The target is a Clp R domain-containing protein from Actinomycetes.

Target sequence: MFERFTDPARRAVVVAQEEARGRHADRIGPEHLLLGILRCPGTPGEELLRAAGVGAAEVDHDLARARPDDADALATLGIDLDEVRRAAEESFGPGALDRTGGRRGRWFTGHVPFDRLTKKALELALREAIRLGDRHIGTEHLLLGLLHPGHAASRVLQGRGVTLQGTRRTVAERPGRRAG

Starting minibinder: DDEFSKKEKEILAELVSEQAKRIKKKPLSPAEYITVLIILYLAKQNNVDAPLKPFSEEEKKEVKKGLKEWFGD

Computed backbone of the complex, before any changes:
């Protein structure tokens, strides 16, 4: 019987939305979910990444190199995303661009929806938890879901030595996880 | 083979039932509500039969709006 997402896993999903909004993304991508895990220190998924030398700065660096065309396209249009965000936050406080968006009607609350790849990662996270016989969905399972190939975040992780099979093994062998 | 097995669908149906019980016990935080929506999305996506059946009509209306907002095209 699955109980639910753990509190850290819920927080990682919320932080992923905040990352996507702060970067002006139209949808929550796997890179945002990965950053969400990294901003939950002391959780199993974050500890696995930290043990492999993977932090938010490393992920940001690698993602920028993997997706140079997005930054270049915006620069070509004369848009500096960091400057726009900084100026809005200096003038109106953090999240100001979100408050000025279309906030009429309760159906349009300013939430950023999940993209297709993140939806798949969430599905795979559940399947990894079932495979392990776990009764919860934690940050370790979100990480396992993200390690399946098909997107830039999985390539960043693999490039830093974090593999699906290795992480499966490490999660299965964590002390205390199987005491239940 | 990327389809949920019969066993996996049964586990997902149990998860859905548990979420319906938790909604009825106390108000959910926004983070808790998002994870309820994730479970319901996965149940719908993986052909769990009648996944909203355990929810009241008012709860169904609310979760359908959330599913469209967070997972809609």
């Amino acid at each position: 019987m699955f109980e639910r997402f753990t509190d850290p896993a819920r927080r990682a999903v919320v932080v992923a939305q905040e990352e996507a909004r702060g970067r002006h993304a139209d949808r929550i991508g796997p890179e945002h979910l990965l950053l969400g895990i990294l901003r939950c220190p002391g959780t199993p998924g974050e500890e696995l990444l930290r043990a492999a030398g993977v932090g938010a700065a490393e992920v940001d660096h690698d993602l920028a190199r993997a997706r140079p065309d997005d930054a270049d396209a915006l620069a070509t249009l004369g848009i500096d995303l960091d400057e726009v965000r900084r100026a809005a936050e200096e003038s109106f406080g953090p999240g100001a661009l979100d408050r000025t968006g279309g906030r009429r009607g309760r159906w349009f609350t300013g939430h950023v929806p999940f993209d297709r790849l993140t939806k798949k990662a969430l599905e795979l996270a559940l399947r990894e938890a079932i495979r392990l016989g776990d009764r919860h969905i934690g940050t370790e399972h979100l990480l396992l879901g993200l390690l399946h190939p098909g997107h830039a975040a999985s390539r960043v992780l693999q490039g830093r030595g974090v593999t699906l099979q290795g992480t499966r093994r490490t999660v299965a062998e964590r002390p205390g996880r199987r005491a239940g | 083979d990327d389809e949920f097995s019969k066993k996996e669908k049964e586990i997902l149906a149990e998860l859905v039932s548990e979420q319906a019980k938790r909604i009825k016990k106390k108000p959910l935080s926004p983070a808790e509500y998002i994870t309820v929506l994730i479970i319901l999305y996965l149940a719908k996506q993986n052909n769990v039969d009648a996944p909203l059946k355990p929810f009241s009509e008012e709860e169904k209306k609310e979760v359908k709006k959330g599913l469209k907002e967070w997972f809609g095209d």

All structures and outcomes here are computed predictions, and none has been tested in the lab.

## Mutant 1: I38N

Problem: What happens when I38N puts a polar amide in the binder's second helix?

Solution: The mutant ranks far worse, so the starting design remains the incumbent, our best so far. Ile38 nestles among the target's Phe5, Val13, Phe114 and Leu122, whereas the asparagine mutant cannot be placed reliably. This greasy pocket probably offers an amide nothing to replace its hydrogen bonds with water.

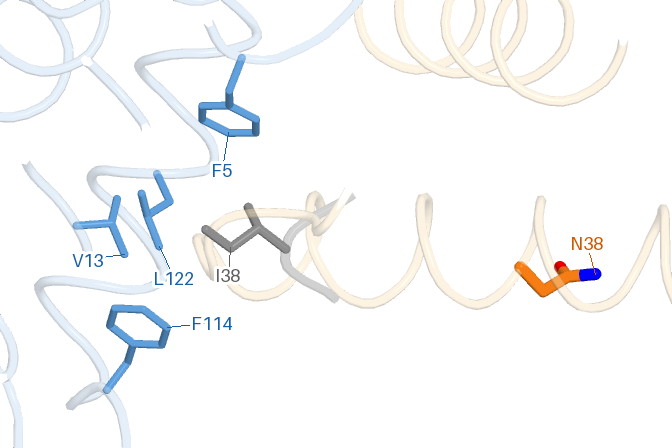
I38N overlaid on the earlier pose, with the old side chain gray, the new one orange, and target Phe5, Val13, Phe114 and Leu122 blue. The close-ups each come from a single predicted structure, whose polar contacts are dashed; only those that persist from model to model count as bonds in the text.

## Mutant 2: I39A

Problem: How does trimming the next residue with I39A play out?

Solution: It ranks about the same, and the incumbent stays. Ile39's contact with target Phe5 disappears, while binder Leu15 picks up target Arg4. The isoleucine's bulk seems dispensable.

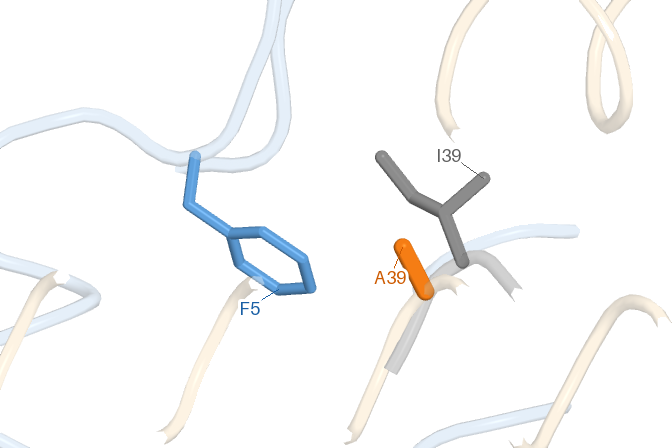
I39A beside target Phe5.

## Mutant 3: Y41Q

Problem: What does Y41Q do by exchanging a ring for an amide in helix 2?

Solution: It is predicted to bind far worse. Tyr41 lies against target Lys119, but glutamine holds no lasting contact, and a new salt bridge from binder Glu18 to target Arg4 does not compensate. The ring plausibly gives the lysine's hydrocarbon stem a surface to rest on.

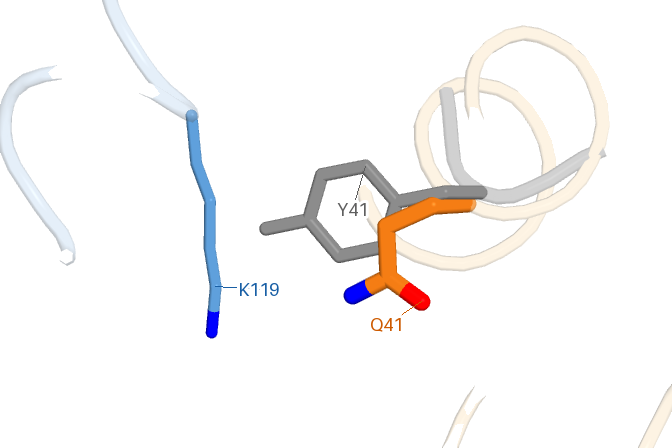
Y41Q beside target Lys119.

## Mutant 4: Q19K

Problem: How does a positive charge in helix 1, from Q19K, fare?

Solution: The mutant ranks worse. Gln19 only grazes target Glu3 and Arg4, while lysine sits near the positive target Arg10. Repulsion is a likely cause, even though binder Arg22 is no longer close to that arginine.

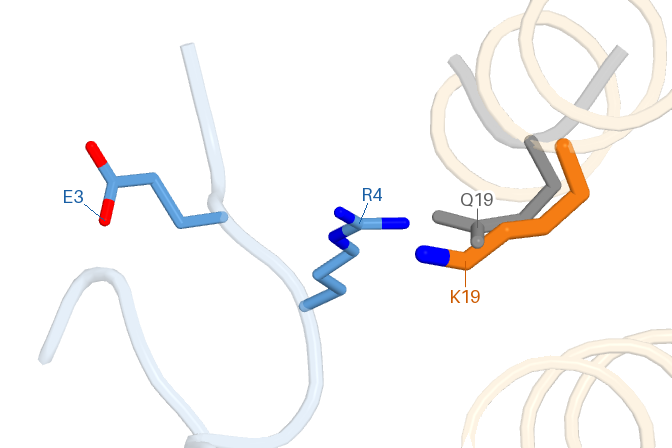
Q19K with target Glu3 and Arg4.

## Mutant 5: I39K

Problem: What if I39K brings a lysine into helix 2?

Solution: Predicted binding is far worse. Isoleucine touches target Phe5; with lysine, no dependable binding arrangement emerges. Since alanine is tolerated, the trouble is probably a long, charged side chain beside a hydrophobic surface.

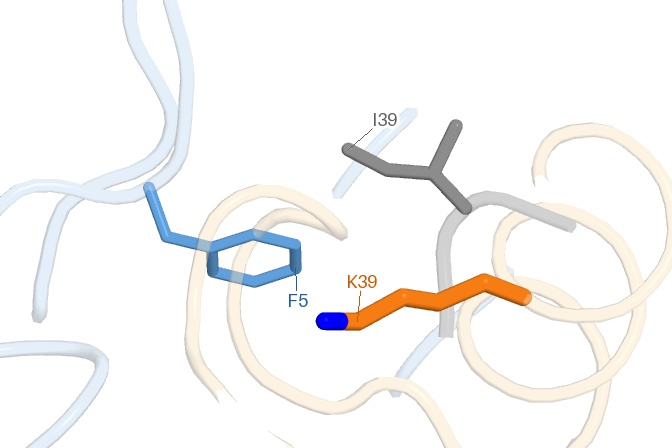
I39K overlaid on the earlier pose, beside target Phe5.

## Mutant 6: W70F

Problem: What comes of a smaller aromatic ring in helix 3, through W70F?

Solution: This substitution ranks worse. Trp70 spans target Gln17, Ile28, His111 and Phe114. Phenylalanine keeps the backbone hydrogen bond with Phe114 but packs only against His111, suggesting that this site needs tryptophan's breadth.

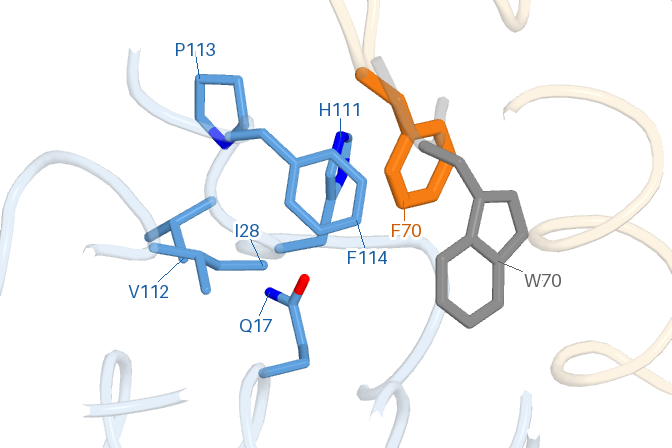
W70F among target Gln17, Ile28, His111 and Phe114.

## Mutant 7: T35Y

Problem: How does helix 2 respond to the larger side chain of T35Y?

Solution: The mutant is predicted to bind worse. Thr35 sits against target Phe5 and Arg10. Tyrosine keeps Arg10 but trades Phe5 for target Ile137, hydrogen bonding to its backbone. Other contacts shift too: binder Glu14 gains a salt bridge to target Arg135, while binder Ile11 and Leu15 lose target Phe2. The extra bulk may change how the binder sits.

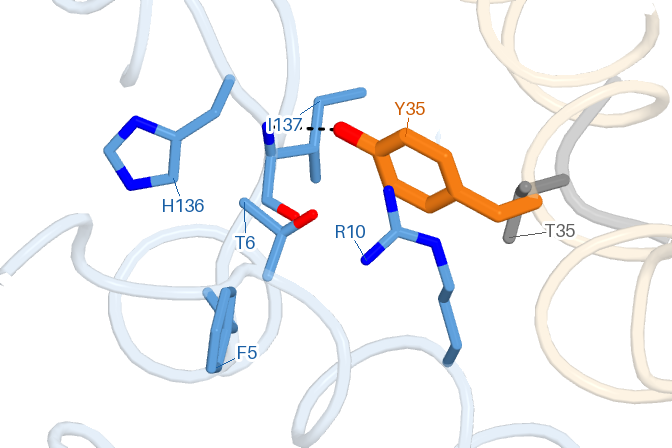
T35Y with target Phe5, Arg10 and Ile137.

## Mutant 8: Y41R

Problem: Where does Y41R, a long, charged replacement in helix 2, rank?

Solution: It ranks far worse. Tyrosine's packing against target Lys119 gives way to a complex too uncertain to interpret. Arginine may repel the lysine, but neutral glutamine also fares badly, pointing to the missing ring as the shared cause.

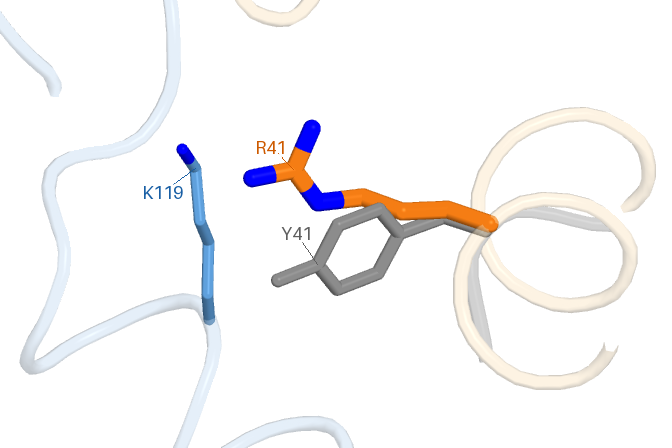
Y41R overlaid on the earlier pose, beside target Lys119.

## Mutant 9: T35F

Problem: What about T35F, which supplies tyrosine's ring without its hydroxyl?

Solution: It is predicted to bind far worse. Phe35 retains threonine's partners, target Phe5 and Arg10, and adds target Ala9 and Val13, but binder Ile38 loses Val13. The ring may be crowding that isoleucine's pocket, so touching more of the target need not help.

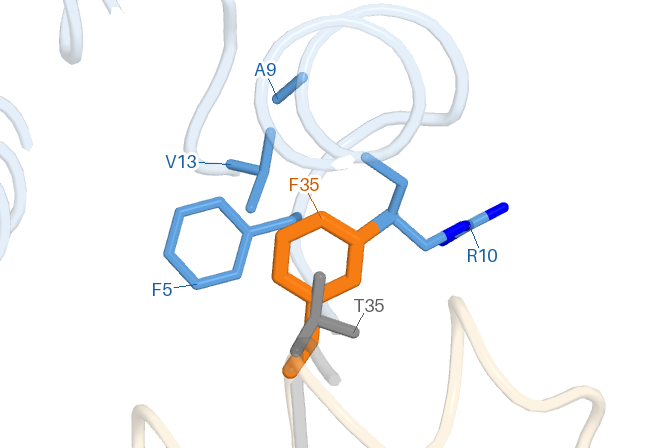
T35F among target Phe5, Ala9, Arg10 and Val13.

## Mutant 10: F4E

Problem: What follows when F4E places an acid in the binder's opening loop?

Solution: The ranking is essentially unchanged, and Phe4 stays. Glutamate gives up the ring's contacts with target Glu123, Leu126 and Arg127, and binder Asp2 loses its backbone hydrogen bond to Arg127. Gains elsewhere may offset this: binder Lys7 meets target Ile130, and binder Leu15 and Glu18 engage target Arg4.

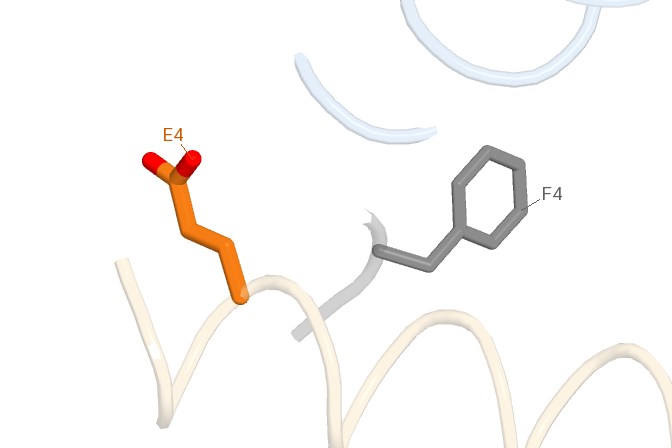
F4E, with the old binder overlaid on the new pose and no target residue near enough to draw.

## Mutant 11: Q19R

Problem: How does arginine fare in helix 1, as Q19R?

Solution: It ranks worse. In place of glutamine's glancing contacts, it brings positive charge close to target Arg4 and Arg10. As with lysine, repulsion from this basic patch is the likely explanation.

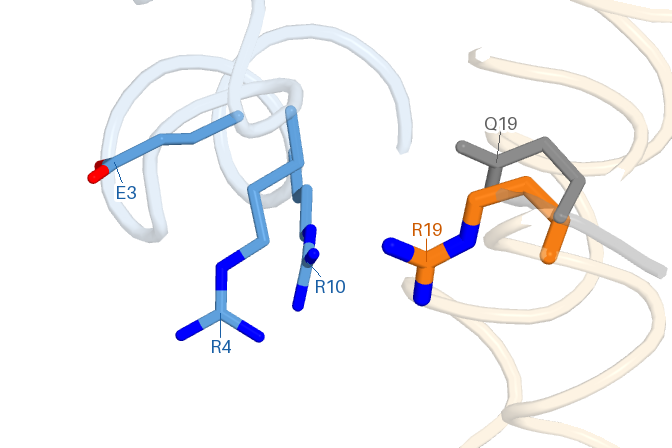
Q19R with target Glu3, Arg4 and Arg10.

## Mutant 12: K65W

Problem: What does K65W do by adding a large aromatic group to helix 3?

Solution: Predicted binding is about the same, so the incumbent stands. Neither lysine nor tryptophan makes sustained contact with the target, which probably leaves the ring little to contribute.

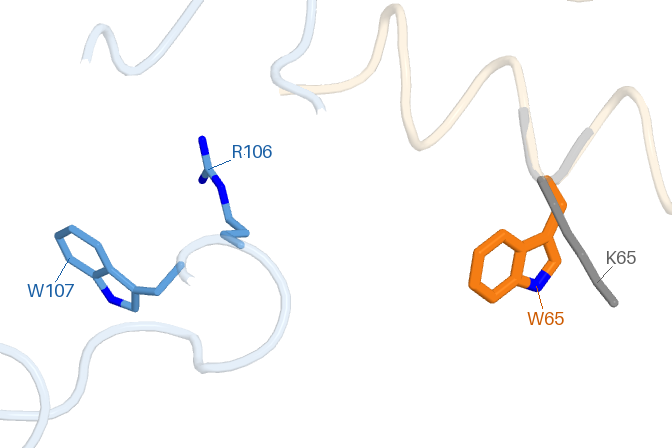
K65W with target Arg106 and Trp107.

## Mutant 13: P27K

Problem: What happens when P27K replaces a proline between the binder's first two helices?

Solution: The mutant ranks better and becomes the incumbent. Neither residue consistently touches the target, so contacts do not explain the gain. Removing proline's backbone constraint might let the loop settle differently.

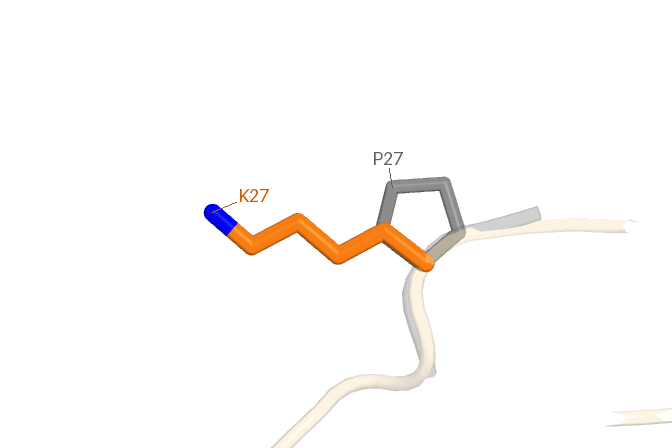
P27K, with no target residue near enough to draw.

## Mutant 14: E69I

Problem: With Lys27 in place, what does the hydrophobic substitution E69I do in helix 3?

Solution: It ranks roughly level and is not kept. Glu69 just brushes target His111 and Pro113, while isoleucine settles against His111. That firmer contact apparently adds little.

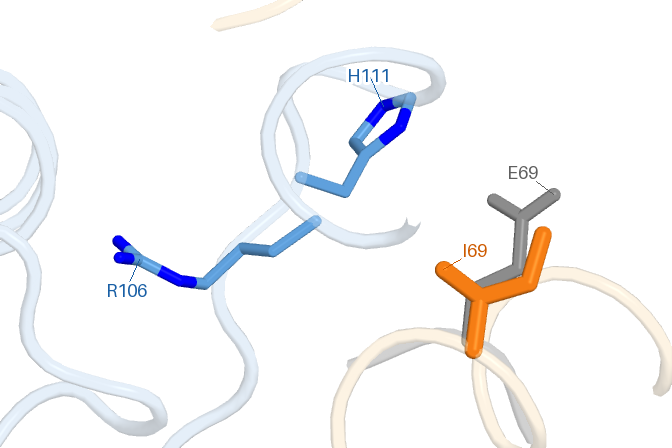
E69I with target Arg106 and His111.

## Mutant 15: W70F

Problem: How does W70F fare in the incumbent carrying Lys27?

Solution: Here it is predicted to bind far worse. Phenylalanine preserves tryptophan's packing against target His111 and Phe114, along with the backbone hydrogen bond, but loses target Gln17. Again the smaller ring seems to underfill the site, although contacts do not explain the steeper penalty.

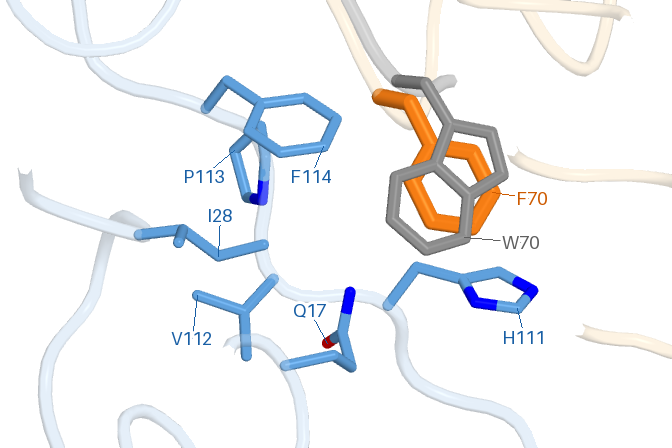
W70F with target Gln17, Ile28, His111 and Phe114.

## Mutant 16: I23F

Problem: What comes of I23F, which puts an aromatic ring in helix 1?

Solution: It is predicted to bind better, and joins P27K in the incumbent. Position 23 has no persistent target contact before or after. Improved packing within the binder is conceivable, but the interface supplies no explanation.

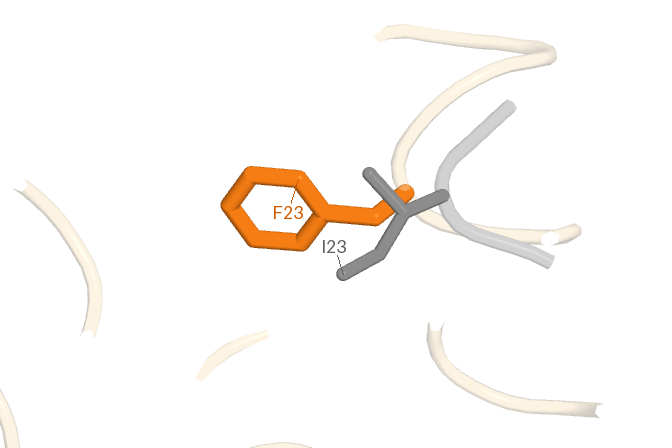
I23F, with no target residue close enough to show.

## Mutant 17: T35V

Problem: What if T35V swaps a hydroxyl for a methyl in helix 2?

Solution: The mutant ranks worse. In this incumbent, Thr35 rests against target Phe5 and Arg10 and also hydrogen bonds to Arg10. Valine keeps the packing but cannot make that bond, and binder Glu32 loses touch with Arg10 too. Since the side chains are similar in size, the hydroxyl probably matters.

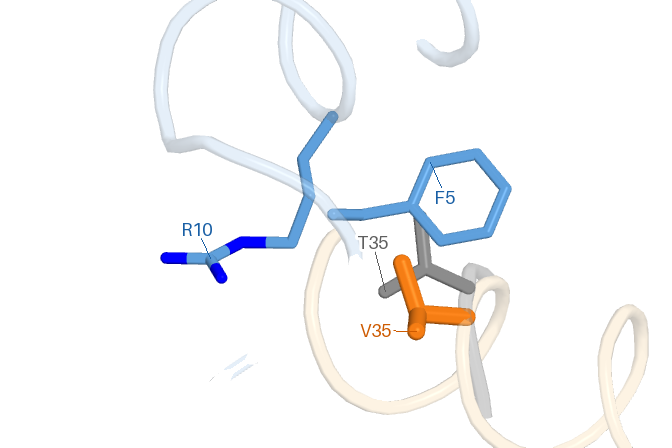
T35V beside target Phe5 and Arg10.

## What this target wants

The best design overall carries P27K+I23F and ranks better than the start.

Final sequence: DDEFSKKEKEILAELVSEQAKRFKKKKLSPAEYITVLIILYLAKQNNVDAPLKPFSEEEKKEVKKGLKEWFGD

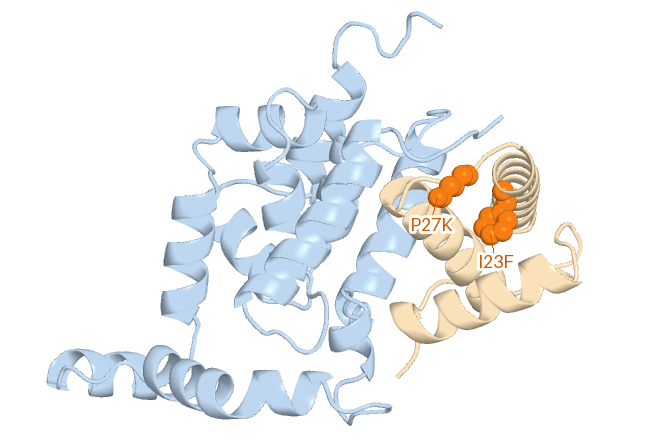
The final complex, with the target pale blue, the binder pale orange and the P27K+I23F side chains as orange spheres.

The predictions favor an interface carried by binder positions 35, 38, 41 and 70. Position 35 suits a small, hydrogen-bonding threonine beside target Arg10, and position 38 a hydrophobic side chain for the pocket of target Phe5, Val13, Phe114 and Leu122. Position 41 does best with tyrosine's ring against target Lys119, and position 70 with a broad tryptophan across target Gln17, Ile28, His111 and Phe114.

Binder positions 4, 65 and 69 each tolerate the substitution tried, and position 39 accepts alanine. Phe23 and Lys27 are favored without lasting target contacts, so positions outside the interface deserve attention too.

In the binder, the predictions argue against a polar residue at 38, lysine at 39, bulky rings or a missing hydroxyl at 35, removing the ring at 41 and shrinking it at 70. They also disfavor positive charge at 19, where the target presents Arg4 and Arg10.